Target, the phospholipase A2 inhibitor 25 kDa subunit-like protein (isoform X1) of Ambystoma mexicanum: MLAVLGGQHRRRDEHRPPNHGGPSLSGYSLKCQKCTSDTDSSCTGPSETCAASDNVCVSTYSGYIGSTEVQRSCGKSNICNVAYSLTTLMLPIERSFTCCNIGNCTPATPVLATINDRANGHTCDSCFSILSMAMTCETDMTSACAGQQTTCFNYVETKSEGNSIMSGCATQSACGLSYGNVTITCSKSDAGKDPNGGAHLQQSHLFLFFAGILLLCLS

Starting binder, a 118-residue nanobody: QVQLVESGGGLVQPGGSLRLSCVASGFISGASIMNWFRQAPGKEREFVAGVLGIGNYTYYADSVKGRFTVSRDDAKNTVYLQMNSLKPEDTGVYYCKRSRLLLDDPLWGQGTQVTVSS

Folding the sequences together gives this model.
Amino acid sequence: MLAVLGGQHRRRDEHRPPNHGGPSLSGYSLKCQKCTSDTDSSCTGPSETCAASDNVCVSTYSGYIGSTEVQRSCGKSNICNVAYSLTTLMLPIERSFTCCNIGNCTPATPVLATINDRANGHTCDSCFSILSMAMTCETDMTSACAGQQTTCFNYVETKSEGNSIMSGCATQSACGLSYGNVTITCSKSDAGKDPNGGAHLQQSHLFLFFAGILLLCLS
Amino acid sequence: QVQLVESGGGLVQPGGSLRLSCVASGFISGASIMNWFRQAPGKEREFVAGVLGIGNYTYYADSVKGRFTVSRDDAKNTVYLQMNSLKPEDTGVYYCKRSRLLLDDPLWGQGTQVTVSS
Repeated sequence: MLAVLGGQHRRRDEHRPPNHGGPSLSGYSLKCQKCTSDTDSSCTGPSETCAASDNVCVSTYSGYIGSTEVQRSCGKSNICNVAYSLTTLMLPIERSFTCCNIGNCTPATPVLATINDRANGHTCDSCFSILSMAMTCETDMTSACAGQQTTCFNYVETKSEGNSIMSGCATQSACGLSYGNVTITCSKSDAGKDPNGGAHLQQSHLFLFFAGILLLCLS
Repeated sequence: QVQLVESGGGLVQPGGSLRLSCVASGFISGASIMNWFRQAPGKEREFVAGVLGIGNYTYYADSVKGRFTVSRDDAKNTVYLQMNSLKPEDTGVYYCKRSRLLLDDPLWGQGTQVTVSS
């Protein structure tokens, strides 16, 4: 009860059931904090009114070797409690999302998975591009996938000044996600293969090593 | 609060060279993206070159490829832009920008003037 002092008891509203889900609340706009930090596990910032299609406040936590980042924003509930792992250009990335759906709520800090850099036998082509008019980038190298990363991904963040694009290895949980301006699509990885054709021991060809030589002969 | 300060601009003849520096007042994480932009009078800011912190992955606008080199010295919290074979079209204010790989939270420097004219 906040009848005594106004400053101490904003928490009274926390005991009322949420009213956002009631049939008469259509058209209500959610407000969420918008902030980022690369030094703390939390951030605070000004509230923004969400787009009508955004029905949750989201906390996004990104883990890299030697650093972490947190972002809070409006979002859609399809991302809630998702976690995924990526490797691109030899950079392992862990991401996790938590949500809440009451105006100006603070989503719980996500639990980050431990970085797993132990190779698992899958490989994927990797690239990175910014300010691009394309939806894919030219591959620069092959990444060794780690842990549960058994698929290849293409990550596009659409921006008015040009897209940010990257590709590499991902856990299946990244596949098909679309949130904010981001779309992640997946394709099959190269599993269990090595350049000398380990699965073709009875073959007389070193297919992976000589694919370039064959192309030169035909050209 | 991290601040970015550019230096090394000046007046140079066509075909000359300059080296720009961008010094950060605090730590720049390995997940940071450090970019150079430039702005000629009456024109919009345009991308020049950048480097991703991890792996020293670099990338360039087509107009500067082969002439400019971006590099990073993490011990000094400094990013460099080596500009060779300068042309009058390279004239403008050069800005350093820090972004984060997966977050849109840019930090801009104040800029340094580069003038290429005979």

The site lies mostly on target strands. With each chain numbered sequentially, rather than by an antibody scheme, CDR3 sets L102 among target Y64, I93, R95, Y155 and M166, while its neighbors meet the target's polar T36, D38, E69 and Q71. Binder I33, Y57, Y59 and L101 gather around target F128, and framework F47 covers target I130 and L131. All structures and outcomes here are computed, with no experimental measurement behind them.

Trial 1, N35G+I54W+R98K+L102M, underperforms the starting design in silico. In CDR2, W54 reaches beyond target L91 to I65 and M90, while binder K98 and R100 form salt bridges to target D38 and E69. However, M102 loses target Y64 despite a new backbone hydrogen bond to Y155, framework position 35 leaves target I130, and the pose shifts. Added contacts need not make a better design, and the start remains the parent sequence.

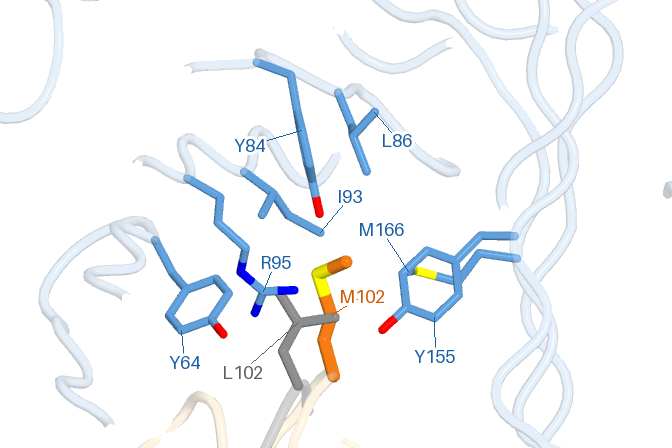
L102M, with the old side chain gray, the new one orange, and target residues including Y64, I93 and Y155 blue. The close-ups each come from a single predicted structure, whose polar contacts are dashed; a bond that most other predictions lack is treated as absent in the text.

Trial 2, A31G+I54A, is predicted to improve binding. Trimming these side chains loosens CDR1's contact with target Y64 and removes CDR2's with L91. In exchange, binder F27 meets target S67, S29 hydrogen-bonds to target E69, and L52 reaches target F128. The smaller residues may let both loops settle differently, and both are carried forward.

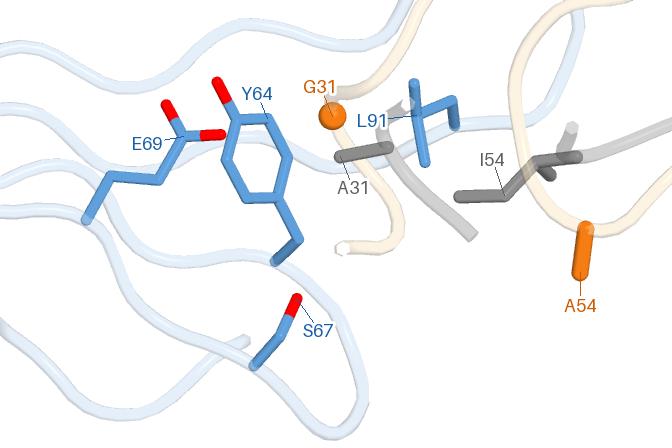
A31G+I54A with target Y64, S67, E69 and L91.

In trial 3, I28L+G30S+M34L+R100Y outperforms the parent sequence in silico. S30 keeps the backbone hydrogen bond to target S67, adds a hydrogen bond to the I65 backbone and lies against Y64. In CDR3, Y100 trades a salt bridge to target D38 for a hydrogen bond, staying against E69. Binder positions 28 and 34 make no lasting contact, so the new hydroxyl-bearing residues are plausible contributors, though neither is isolated. All four substitutions are kept.

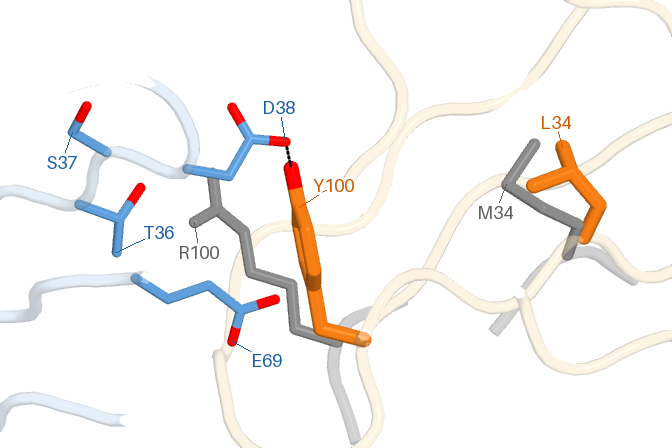
R100Y+M34L with target T36, S37, D38 and E69.

Trial 4, F27H, leaves predicted binding about the same. This CDR1 phenylalanine only grazes target D38, T39 and S67, and histidine grazes D38 alone, so there seems little to lose. F27 stays.

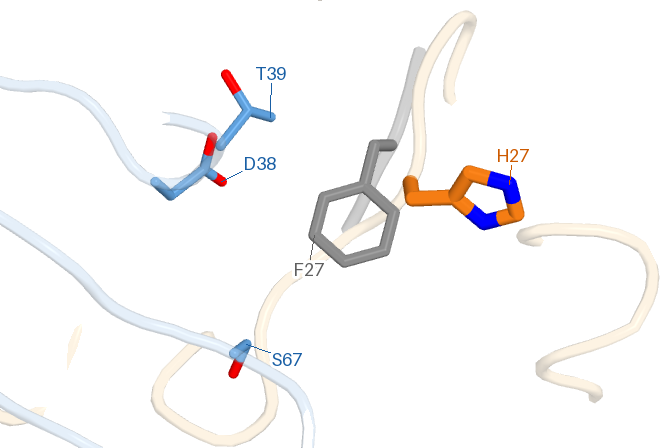
F27H near target D38, T39 and S67.

Trial 5, I33L+L34M+L103I+P106Y, is predicted to destabilize the complex greatly. The direct contacts do not explain it: L33 engages target F128 more fully, I103 adds target T36 to E69 and Q71, and positions 34 and 106 stay off the interface. Binder D104 does come close to target E157, so repulsion between carboxylates may contribute. The set is dropped.

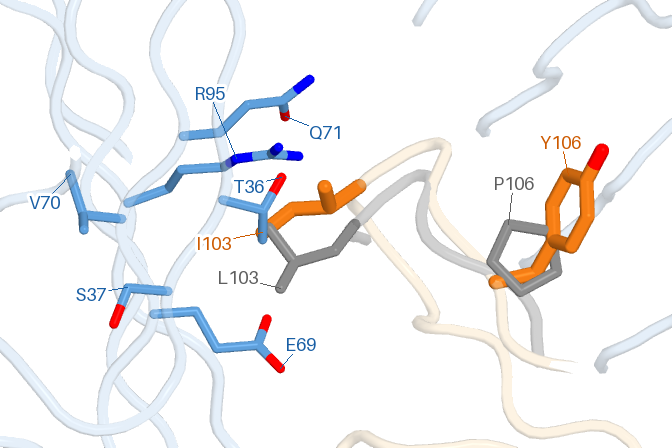
L103I+P106Y with target residues including T36, E69 and Q71.

With F27Y, trial 6 performs on a par with the parent sequence in silico. Tyrosine turns a glancing contact with target T39 into a fuller one, without evident benefit. This position appears to tolerate different aromatic rings, and phenylalanine is retained.

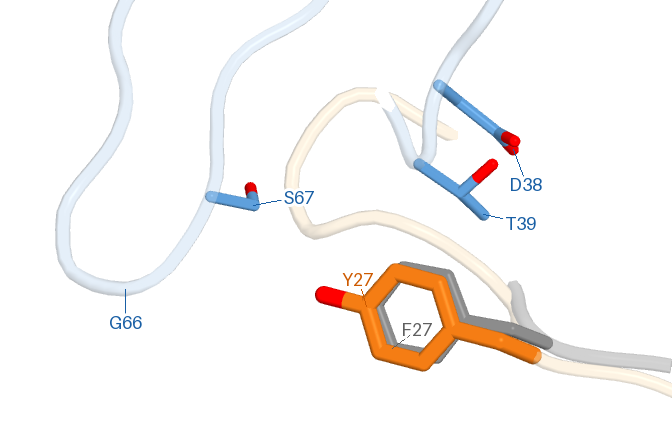
F27Y near target D38, T39, G66 and S67.

Trial 7, L102R+L103T, is predicted to impair binding severely. In the parent sequence, L102 nestles against target I93, R95 and Y155, and L103 lies along target E69 and Q71. The variant cannot be placed reliably and is discarded. Putting a positive charge into a largely nonpolar patch beside target R95 is a likely cost, although the shorter, polar T103 could also matter.

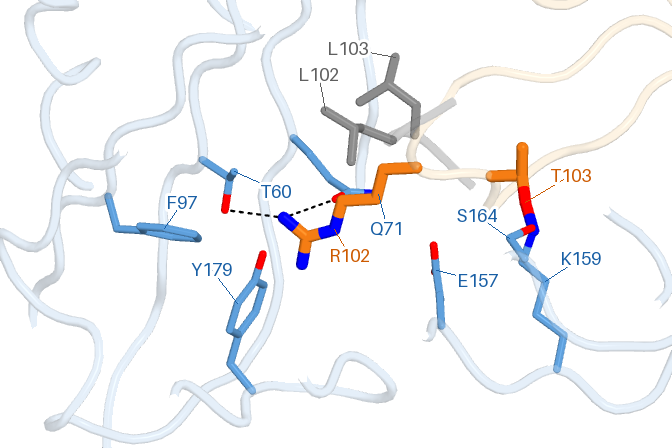
L102R+L103T with target residues including Q71, F97 and E157.

In trial 8, L52S+Y57W underperforms by a wide margin in silico. In CDR2, Y57 rests against target L89 and D140 and hydrogen-bonds to the latter. Tryptophan gives up D140, instead bonding to the target's L89 backbone and touching M141, while S52 loses a faint contact with target L89. Losing the hydroxyl-to-carboxylate bond may be the main cost; neither substitution is kept.

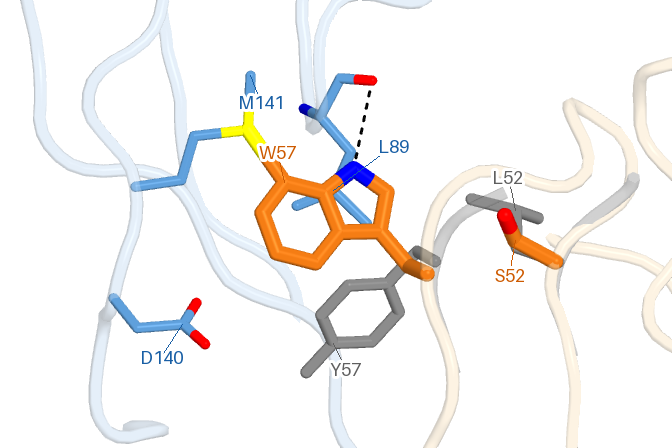
Y57W+L52S with target L89, D140 and M141, the old binder laid onto the new pose.

Trial 9, G53I, is predicted to stabilize the complex. Neither residue makes a persistent target contact, but neighboring A54 now reaches target L91. A branched side chain restricts the backbone far more than glycine does, so I53 may hold CDR2 in a more suitable shape. Here the gain belongs to a single substitution, which joins the parent sequence.

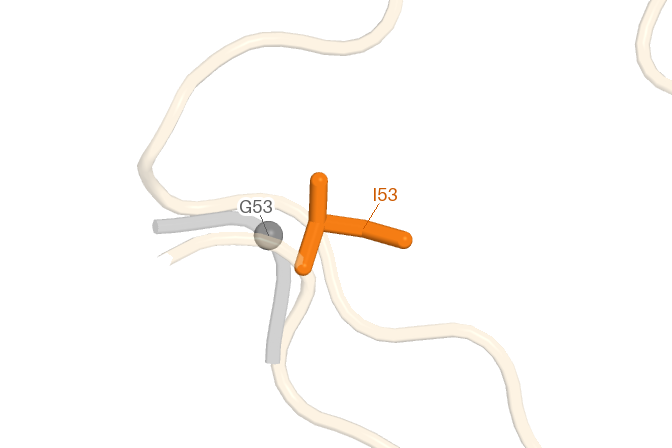
G53I, with no target residue close enough to be drawn.

Trial 10, S32R+Y57K+L101V+L102W, is predicted to impair binding sharply. No dependable pose emerges, so only the old contacts can be read. S32 merely brushes target E69, but Y57 bonds to target D140, L101 touches target F128 and M166, and L102 occupies the patch around target I93. Changing charge or size at all these positions probably disrupts the fit, and the set is rejected.

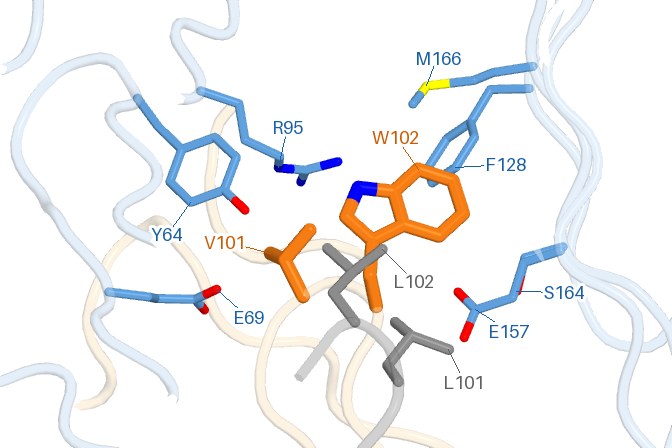
L102W+L101V with target residues including R95, F128 and M166.

In trial 11, F27W+S30I+Y100V+D104T markedly underperforms in silico. I30 loses serine's hydrogen bonds to target I65 and S67, V100 loses the one to target D38, and T104 lacks the backbone bond to target Q71. The pose shifts, with W27 against target F210 and I213 instead of T39 and S67. New nonpolar contacts and a salt bridge from R98 to target D38 apparently cannot replace that network, and the parent sequence stands.

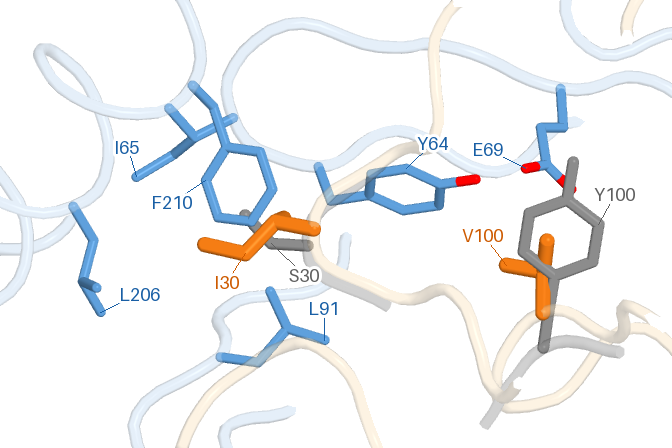
S30I+Y100V with target residues including Y64, I65, E69 and L91, the old binder laid onto the new pose.

Trial 12, R98N, is predicted to destabilize the complex substantially. Arginine only skims target D38, yet with asparagine the binder has no reliable placement, which that contact hardly explains. R98 may support the base of CDR3 or complement the nearby acidic surface at a distance, and it stays.

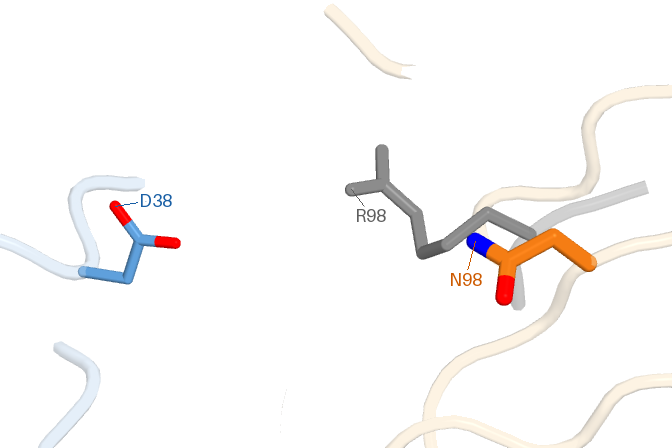
R98N with target D38.

Trial 13, S29L+I33A+Y57R+L102V, underperforms heavily in silico. It removes the hydroxyls of S29 and Y57, which bond to target E69 and D140, and shortens the side chains facing target F128 and the I93 patch. The resulting pose is too uncertain to interpret, no single substitution can be blamed, and none is adopted.

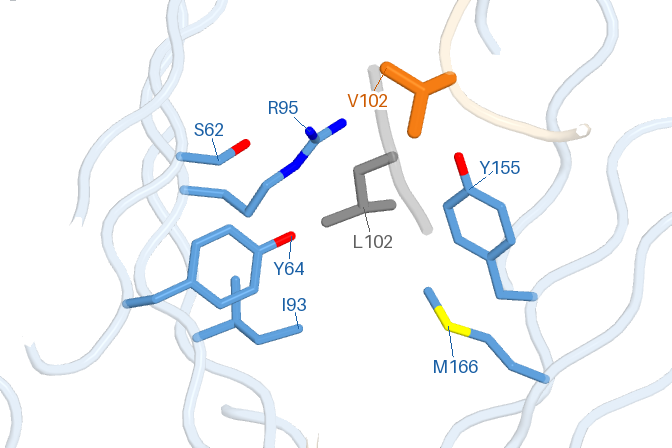
L102V with target residues including I93, R95 and Y155, the variant laid onto the earlier design's pose.

In trial 14, S29K+Y57F+R98K+L102I is predicted to impair binding greatly. F57 still touches target L89 and D140 but has no hydroxyl to bond with. K29 exchanges the bond to target E69 for one to the D38 backbone, I102 loses target Y155, and K98 remains marginal. As the pose shifts, binder S30, Y59 and D104 also lose contacts. Even mostly conservative changes seem able to unseat the binder, and these are dropped.

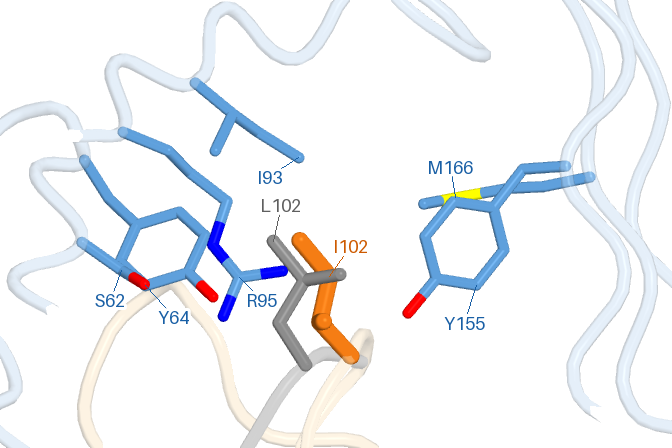
L102I with target residues including I93, R95, Y155 and M166.

Trial 15, F27G+G31D+L101R+D104L, is predicted to destabilize the complex severely, leaving no trustworthy pose. It deletes the ring lying against target T39 and S67, introduces an acid near target E69, puts a charge where leucine meets target F128 and M166, and replaces the residue whose backbone bonds to target Q71. Either charge mismatch could contribute, and the parent sequence is unchanged.

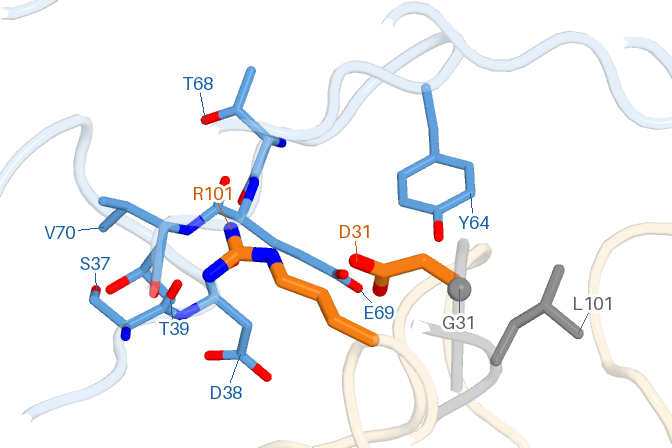
L101R+G31D with target residues including D38, Y64 and E69, the variant laid onto the earlier design's pose.

In trial 16, I33T+L34M+L52V+P106Y outperforms the parent sequence in silico. T33 eases away from target F128, while V52 settles against that ring in place of leucine's faint contacts with target L89 and L91. Binder R98 gains a salt bridge to target D38, although L101 loses target M166. M34 and Y106 remain off the interface; since both also appear in trial 5, they are evidently not harmful in every context. All four are carried forward.

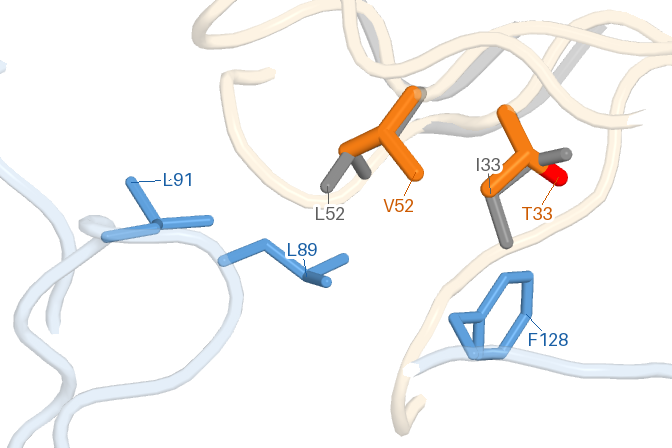
L52V+I33T with target L89, L91 and F128.

Trial 17, L101K+D104E, is predicted to impair binding strongly. The binder adopts a different pose, with K101 against target Y64 and E69 instead of F128, and E104 no longer making the backbone bond to target Q71. As with arginine in trial 15, a charge at position 101 seems ill suited to that hydrophobic surface, though neither is tested alone. The pair is discarded.

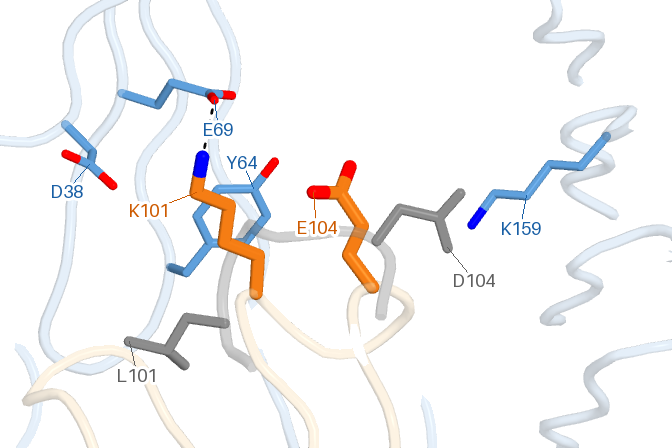
L101K+D104E with target D38, Y64, E69 and K159, the old binder laid onto the new pose.

Trial 18, S30G+V52L+I53R+A54L, underperforms badly in silico and yields no credible pose. It removes the serine beside target Y64 and I65, enlarges the residues facing target F128 and L91, and puts a charge between them. G30 and L52 both occur in earlier parent sequences, so suspicion falls more on R53 and L54, without proof. None is kept.

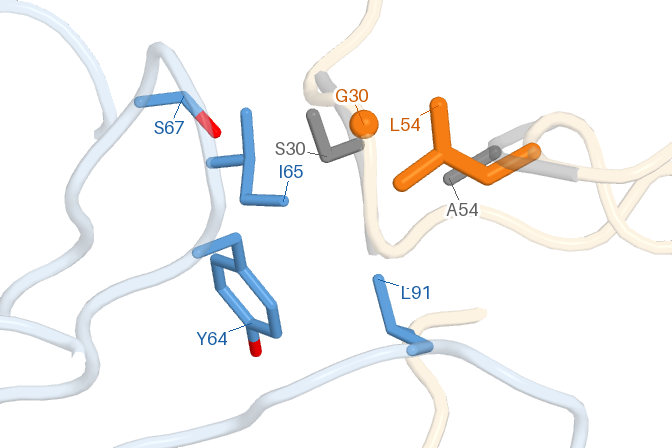
S30G+A54L with target Y64, I65, S67 and L91.

The best design overall comes from trial 16 and far outperforms the start in silico. It carries I28L+G30S+A31G+I33T+L52V+G53I+I54A+R100Y+P106Y, with position 34 back at methionine, and its interface is predicted with confidence.

Final sequence: QVQLVESGGGLVQPGGSLRLSCVASGFLSSGSTMNWFRQAPGKEREFVAGVVIAGNYTYYADSVKGRFTVSRDDAKNTVYLQMNSLKPEDTGVYYCKRSYLLLDDYLWGQGTQVTVSS

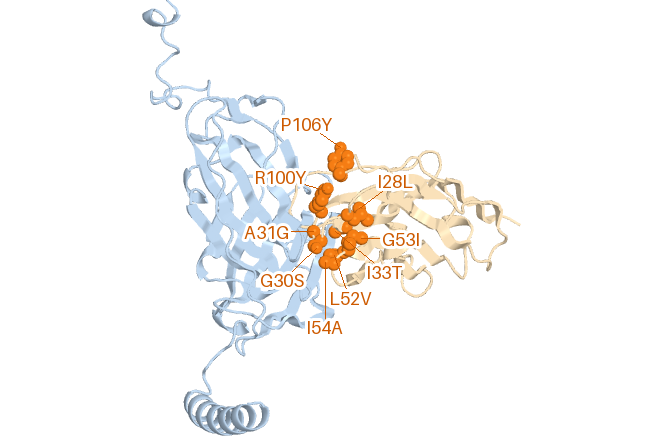
The whole final complex, with the target pale blue, the binder pale orange and side chains that differ from the start as orange spheres.

The predictions favor a binder that combines well-fitted hydrophobic contacts with specific hydrogen bonds. Leucine at 102 suits the patch of target I93, R95, Y155 and M166. Binder V52, Y57, Y59 and L101 surround target F128 with aliphatic and aromatic surface, which framework F37 and F47 extend over the target's I130–L131 segment. In CDR2, isoleucine is favored over glycine at 53, alongside a small residue at 54.

On the polar side, the predictions favor hydroxyl-bearing residues: S29 for target E69, S30 for target I65 and S67, Y57 for target D140 and Y100 for target D38. Arginine belongs at 98, also facing D38, while binder L103, D104 and D105 hold CDR3 along target T36, E69 and Q71. Position 27 accepts histidine or tyrosine with little predicted change. The changes to avoid are asparagine at 98 and, judging only from combined substitutions, positive charge at 101 or 102, a reshaped side chain at 102, bulk at 54 and loss of the tyrosine at 57.